How does a nanobody grip a site where greasy side chains lie among charged ones, spread over strands and loops? It has to cover the nonpolar surface without stranding polar groups away from water. The target posing this problem is a ChrR-like cupin domain-containing protein from Bacillales.

Target sequence: MKQQHFISKIGDRQWKKGVFHNSEYQPLWKERTEKSRTEAFIVKLNPGGFIPVHNHPGREYAYVLEGRMLAGGEPMEQGDFLTAGPGELHDIRTDTGVIFFIVIEEPIEIVEDSDD

Starting nanobody: DVQLVESGGGLVQPGGSLRLSCAASGFTDSTNATGWFRQAPGKEREFIGAIFLRQGVIYYAISERGRFTISRDNSKNTLYLQMNSLRPEDTAVYYCAASERNDLKIYRPENMDYWGQGTLVTVSS

Co-folded model of the target and the binder:
Amino acid sequence: MKQQHFISKIGDRQWKKGVFHNSEYQPLWKERTEKSRTEAFIVKLNPGGFIPVHNHPGREYAYVLEGRMLAGGEPMEQGDFLTAGPGELHDIRTDTGVIFFIVIEEPIEIVEDSDD
Amino acid sequence: DVQLVESGGGLVQPGGSLRLSCAASGFTDSTNATGWFRQAPGKEREFIGAIFLRQGVIYYAISERGRFTISRDNSKNTLYLQMNSLRPEDTAVYYCAASERNDLKIYRPENMDYWGQGTLVTVSS
Repeated sequence: MKQQHFISKIGDRQWKKGVFHNSEYQPLWKERTEKSRTEAFIVKLNPGGFIPVHNHPGREYAYVLEGRMLAGGEPMEQGDFLTAGPGELHDIRTDTGVIFFIVIEEPIEIVEDSDD
Repeated sequence: DVQLVESGGGLVQPGGSLRLSCAASGFTDSTNATGWFRQAPGKEREFIGAIFLRQGVIYYAISERGRFTISRDNSKNTLYLQMNSLRPEDTAVYYCAASERNDLKIYRPENMDYWGQGTLVTVSS
């Protein structure tokens, strides 16, 4: 009988270049139903990394695996957890680097000009 | 061959809504973003927003009112632009575009690699 759960093994993953400054990511899982667009990633922001101000049309759940970051100016370190939903805008910045696990129920929406 | 074909344009009253579609084909592993621009008479082409195909991030550049929403079919072959609360200044030719870039600089028209022919939206007062 085939198993229905999904396992992503660390040895099968590679870092891919992300769309944000000094960012990389590893896809973990993506929902395949029409009722849900839930996705899970590991995200790495290298020193000076930055995700512009964004909205969360679906709720996101993030857990810091390593390093530290500022979420909307509020510090987060290894072991800290963040959740954000619709209308709860923030940016993410790191001076020294951060790796975090994240689940998003909908794609995030960047609402800030990235030219700066 | 990457091909982008817009549809859904037309005449709409102020305050109305309209949904534009972009049928896409021929995307490759190097196609990283797809999105919408518009060009009003006498103006430069203006970025509306885009979706990054791999990471799923949505990027809006003209979203002061939240009136425009970009979405994509689960089949990944159709991009949509939902426009609500339309105003006469939204009158423009709306273009679907795609890029091989994988960063936020895709807001610049010169960084798009493929363009559709455009669809005209007229908001008449």

All structures and binding outcomes here are computed predictions, with no laboratory measurement behind them. Residues are numbered sequentially along each chain, not by an antibody scheme. Each candidate carries one binder mutation and is compared with the current lead, the best design up to that point.

## Candidate 1: V57I

Problem: In the starting binder's CDR2, V57 rests against target V19, F20, I108 and I110. What does one more carbon do?

Solution: Predicted affinity increases, and V57I is carried forward. I57 meets the same four residues, although binder I58 loses contact with target P107. The larger branched side chain probably fills this hydrophobic patch more completely.

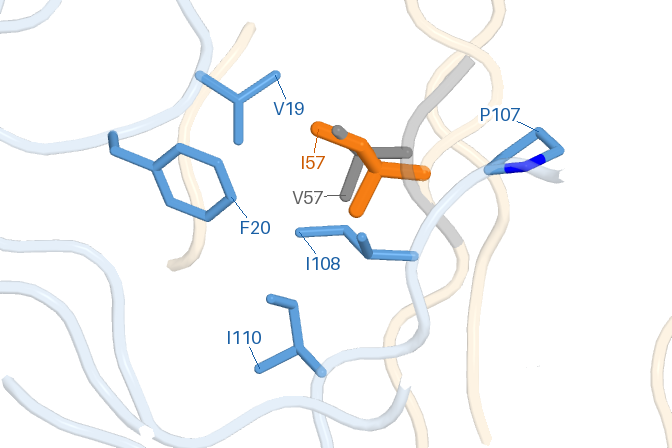
V57I, with the old side chain in gray, the new one in orange, and target V19, F20, P107, I108 and I110 in blue. The close-ups each come from a single predicted structure, whose polar contacts are dashed; the description keeps to bonds found in a majority of the models.

## Candidate 2: R108P

Problem: Binder R108, in CDR3, forms a salt bridge with target D116. How does proline compare?

Solution: It scores far below the current lead and is set aside. No reliable bound arrangement emerges, so the new contacts are unknown. Losing the charge pair and constraining the loop's backbone could both contribute.

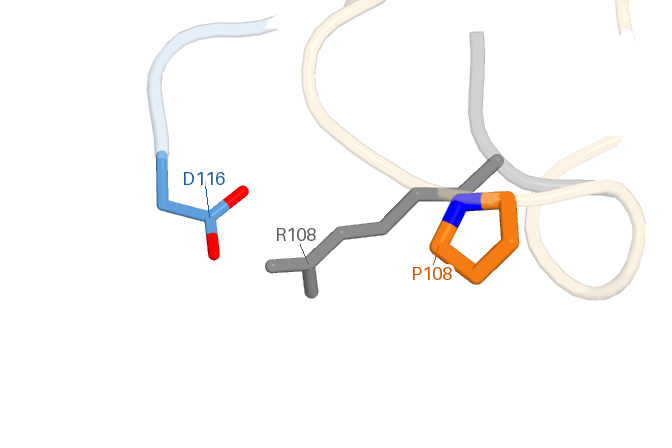
R108P near target D116, with the variant laid onto the earlier design's pose.

## Candidate 3: Q55E

Problem: Q55 in CDR2 hydrogen bonds to the backbone of target V19 and leans on target Y25. What happens when its amide becomes a carboxylate?

Solution: Predicted affinity is essentially unchanged, and Q55 stays. E55 reverses the roles, lying against V19 and hydrogen bonding to Y25, so the trade may be roughly even.

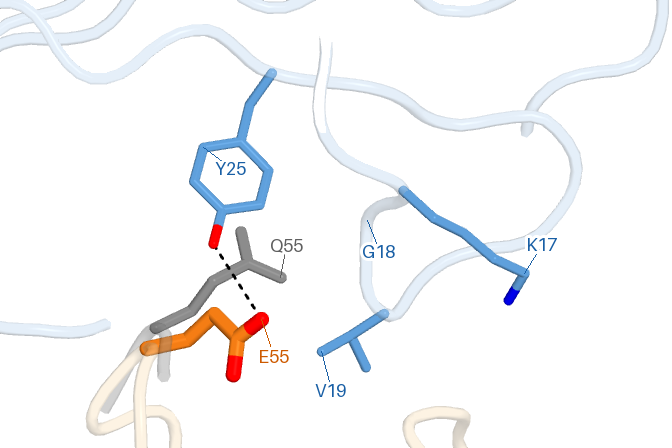
Q55E beside target K17, G18, V19 and Y25.

## Candidate 4: N32Q

Problem: N32 in CDR1 has no consistent contact with the target. Does a longer amide side chain matter?

Solution: The candidate scores about level with the current lead, which stands. Q32 finds no steady partner either, which probably explains the indifference.

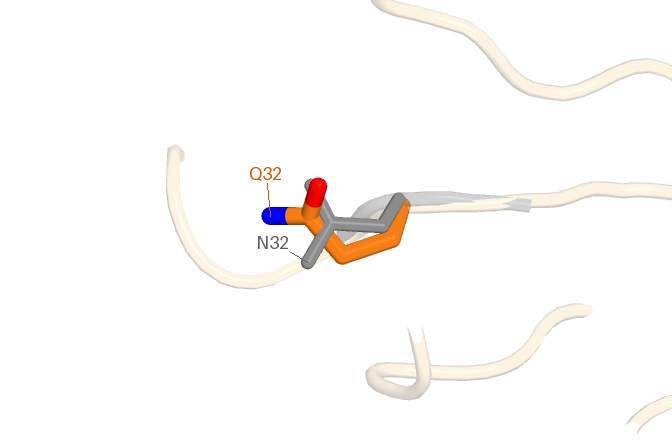
N32Q, with no target residue close enough to draw.

## Candidate 5: Y107H

Problem: Binder Y107, in CDR3, lies against target S114 and hydrogen bonds to target D116. How does histidine's smaller ring fare?

Solution: The two score about alike, so the mutation is not kept. H107 only grazes S114 and lacks the bond to D116, suggesting that these tyrosine contacts contribute little.

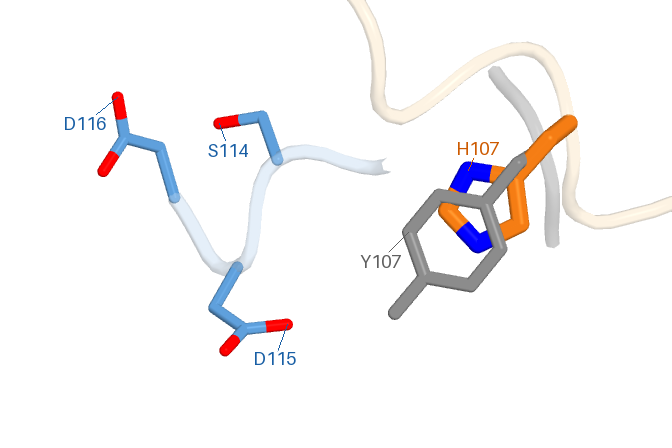
Y107H near target S114, D115 and D116.

## Candidate 6: I57M

Problem: Binder I57 sits among target V19, F20, I108 and I110. What follows from using methionine, also nonpolar but unbranched?

Solution: Predicted affinity decreases sharply, and I57 stays. M57 keeps three partners but misses I110, while binder L104 loses contact with V19. Hydrophobicity alone seems insufficient: the patch probably prefers a compact, branched shape.

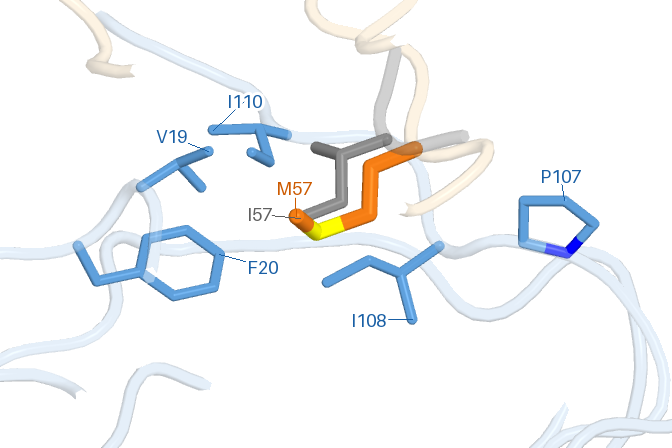
I57M among target V19, F20, P107, I108 and I110.

## Candidate 7: I57P

Problem: Binder I57 covers that same patch, while its neighbor I58 forms backbone hydrogen bonds with target I108 and I110. What does proline at 57 do?

Solution: This candidate scores far below the current lead and is dropped. The binder shifts, putting P57 against target P107 and I58 against target V19 and F20. Binder R54 gains a hydrogen bond to target Y25, but I58 loses both backbone bonds and binder Y59 leaves I110. Proline likely distorts the geometry needed for strand pairing.

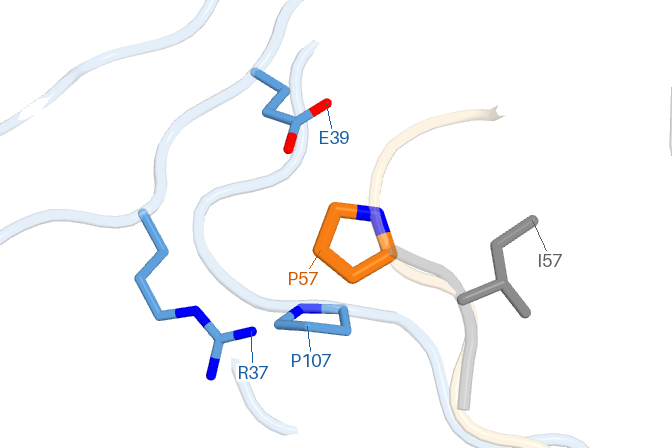
I57P near target R37, E39 and P107, with the old binder laid onto the new pose.

## Candidate 8: I57Q

Problem: Target V19, F20, I108 and I110 surround binder I57. How does glutamine fare in its place?

Solution: There is a large decrease in predicted affinity, so the current lead holds. The binder cannot be placed with confidence. Plausibly, burying an amide among nonpolar side chains costs hydrogen bonds to water that nothing replaces.

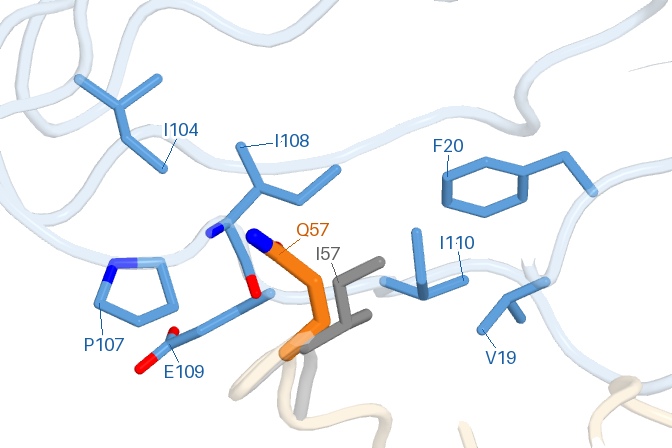
I57Q laid onto the earlier design's pose, near target residues including V19, F20, I108 and I110.

## Candidate 9: N102W

Problem: N102 in CDR3 only brushes target loop residues K17, G18 and V19. What is the effect of a large indole ring?

Solution: The candidate scores far below the current lead and is not kept. W102 lies against K17, and binder Q55 gains contact with V19. These contacts do not explain the loss, though the ring may be too bulky for this spot.

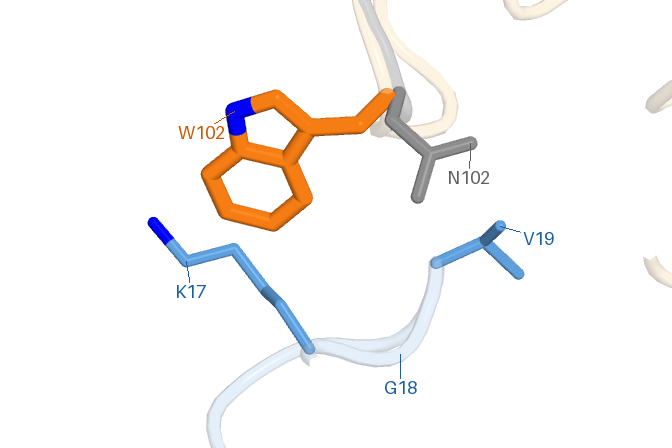
N102W beside target K17, G18 and V19.

## Candidate 10: G56P

Problem: G56 in CDR2 makes only glancing contact with target P107. What happens when the most flexible residue becomes the most constrained?

Solution: G56P scores above the current lead and is carried forward alongside V57I. P56 nestles against target E39, F41, I104 and P107, and its backbone hydrogen bonds to that of target I108. Binder I58 also regains P107. The ring probably fills vacant space while holding CDR2 in a shape suited to pairing.

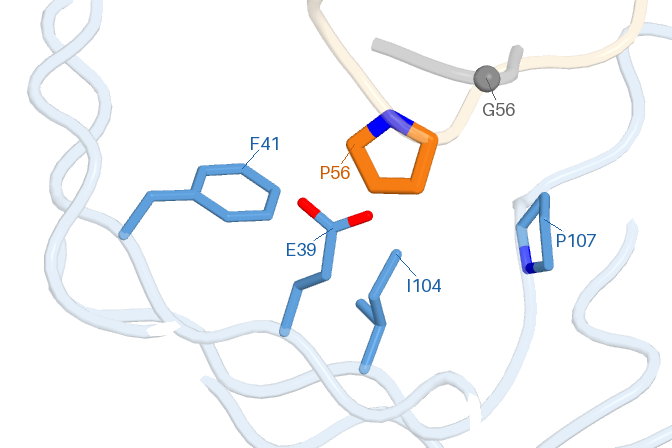
G56P with target E39, F41, I104 and P107.

## Candidate 11: Y59F

Problem: Y59 in CDR2 rests on target I110 and hydrogen bonds to the backbone of target S114. What does removing its hydroxyl do?

Solution: Predicted affinity holds about steady, and Y59 stays. F59 contacts target I110, V111 and E112, and binder Y60 gains a backbone bond with E112. Meanwhile, binder I62 and Y107 lose target D113 and S114, respectively. The hydroxyl appears dispensable, perhaps because gains offset losses.

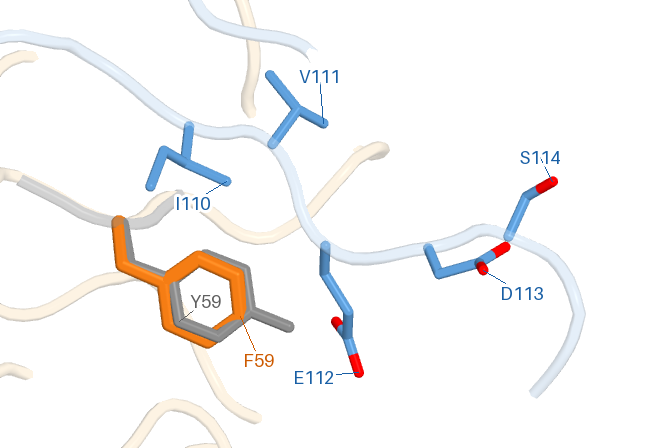
Y59F alongside target I110, V111, E112, D113 and S114.

## Candidate 12: N102Y

Problem: In the current lead, binder N102 hydrogen bonds to the backbone of target K17. How does tyrosine compare?

Solution: It scores below asparagine, which remains. Y102 spreads over target K17, G18 and V19 but gives up the hydrogen bond. Together with the tryptophan result, this suggests that a small polar group suits this loop better than an aromatic ring.

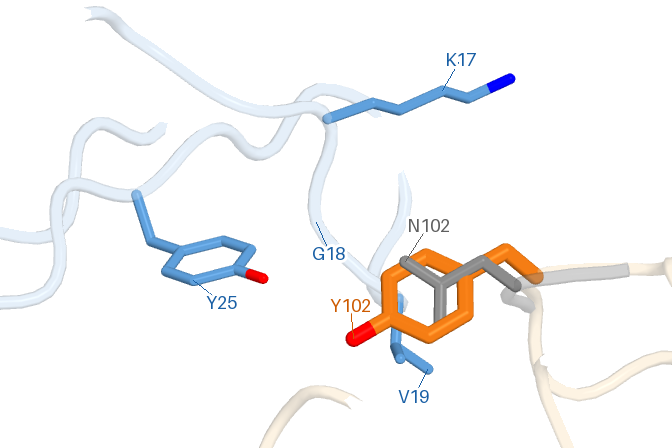
N102Y near target K17, G18, V19 and Y25.

## Candidate 13: Y107N

Problem: Binder Y107 now simply leans on target S114. What comes of exchanging its ring for a short amide?

Solution: Predicted affinity increases, and Y107N joins the current lead. N107 sits against target E112 and hydrogen bonds to it. E112 also gains contact with binder Y59 and a backbone bond with binder Y60, although binder I62 loses target D113. Since histidine made little difference in an earlier lead, the benefit may come from the amide's fit to E112 more than from removing tyrosine.

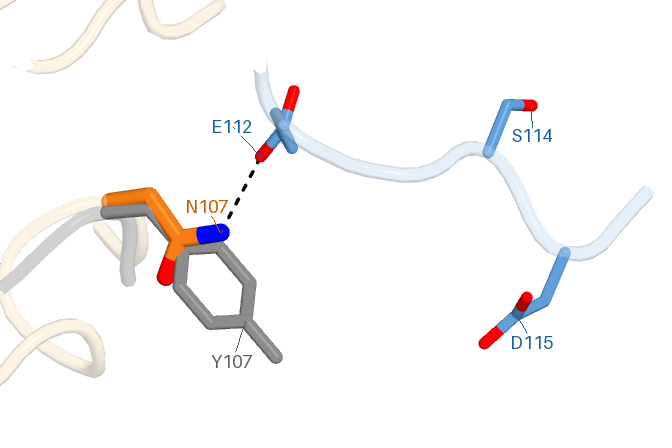
Y107N with target E112, S114 and D115.

## Candidate 14: D103N

Problem: D103 in CDR3 scarcely reaches target V19. What does neutralizing its charge do?

Solution: The result is close to a tie, so D103 stays. N103 skims V19 just as lightly, and the charge here probably matters little.

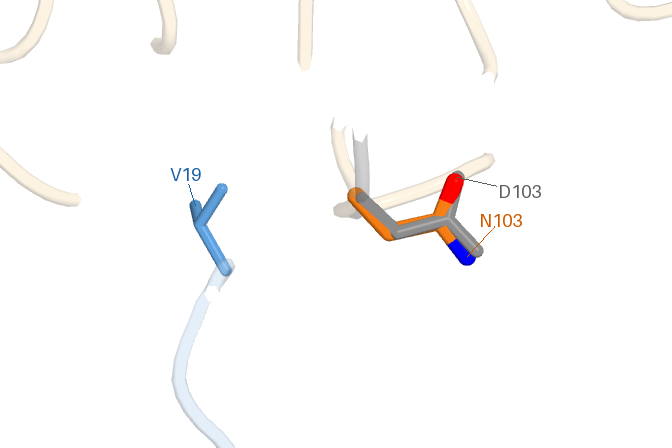
D103N near target V19.

## Candidate 15: Y59N

Problem: Binder Y59 now lies across target I110 and E112. How does a tyrosine-to-asparagine exchange fare here?

Solution: Predicted affinity decreases, and the mutation is discarded. N59 still touches both residues, and binder I62 regains target D113, so the list of partners does not explain the drop. Because phenylalanine was tolerated earlier, the likely loss is the ring's broad nonpolar cover over I110.

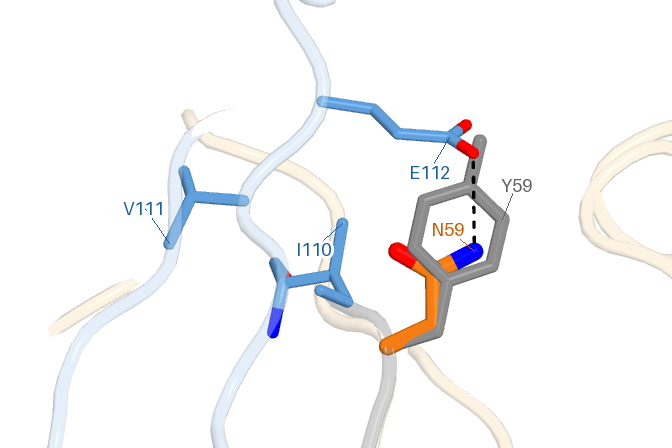
Y59N beside target I110, V111 and E112.

## What this target wants

The best design combines V57I, G56P and Y107N. It scores far above the start, and its interface is predicted with confidence.

Final sequence: DVQLVESGGGLVQPGGSLRLSCAASGFTDSTNATGWFRQAPGKEREFIGAIFLRQPIIYYAISERGRFTISRDNSKNTLYLQMNSLRPEDTAVYYCAASERNDLKINRPENMDYWGQGTLVTVSS

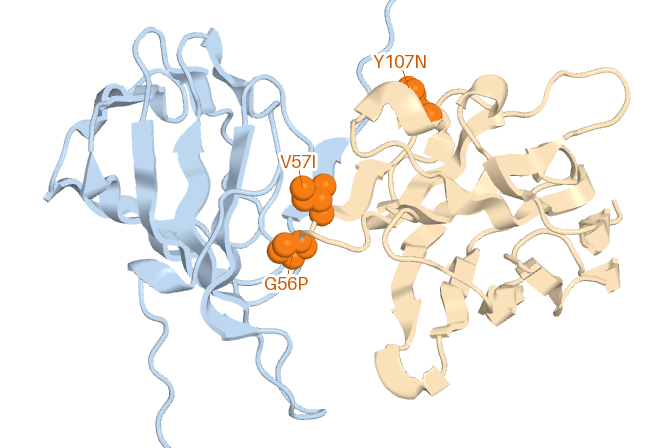
The final complex, with the target in pale blue, the binder in pale orange, and side chains that differ from the start as orange spheres.

The predictions favor a binder that pairs its backbone with the target's: binder P56, I58 and Y60 hydrogen bond along target I108, I110 and E112. Within this stretch, they favor proline at 56 against target F41, I104 and P107, a branched hydrophobe at 57, preferably isoleucine, and an aromatic ring at 59 over target I110. Binder F52 and L104 add nonpolar cover around target V19.

Around that core, modelled binding favors small polar side chains, with binder N102 bonding to the backbone of target K17 and binder N107 to target E112. Binder positions 32, 55 and 103 tolerate the conservative changes tried.

In the binder, the predictions argue against methionine, glutamine or proline at 57, bulky aromatics at 102, asparagine at 59, and proline in place of R108. Position matters as much as chemistry: proline increases predicted affinity at 56 and sharply decreases it one residue along.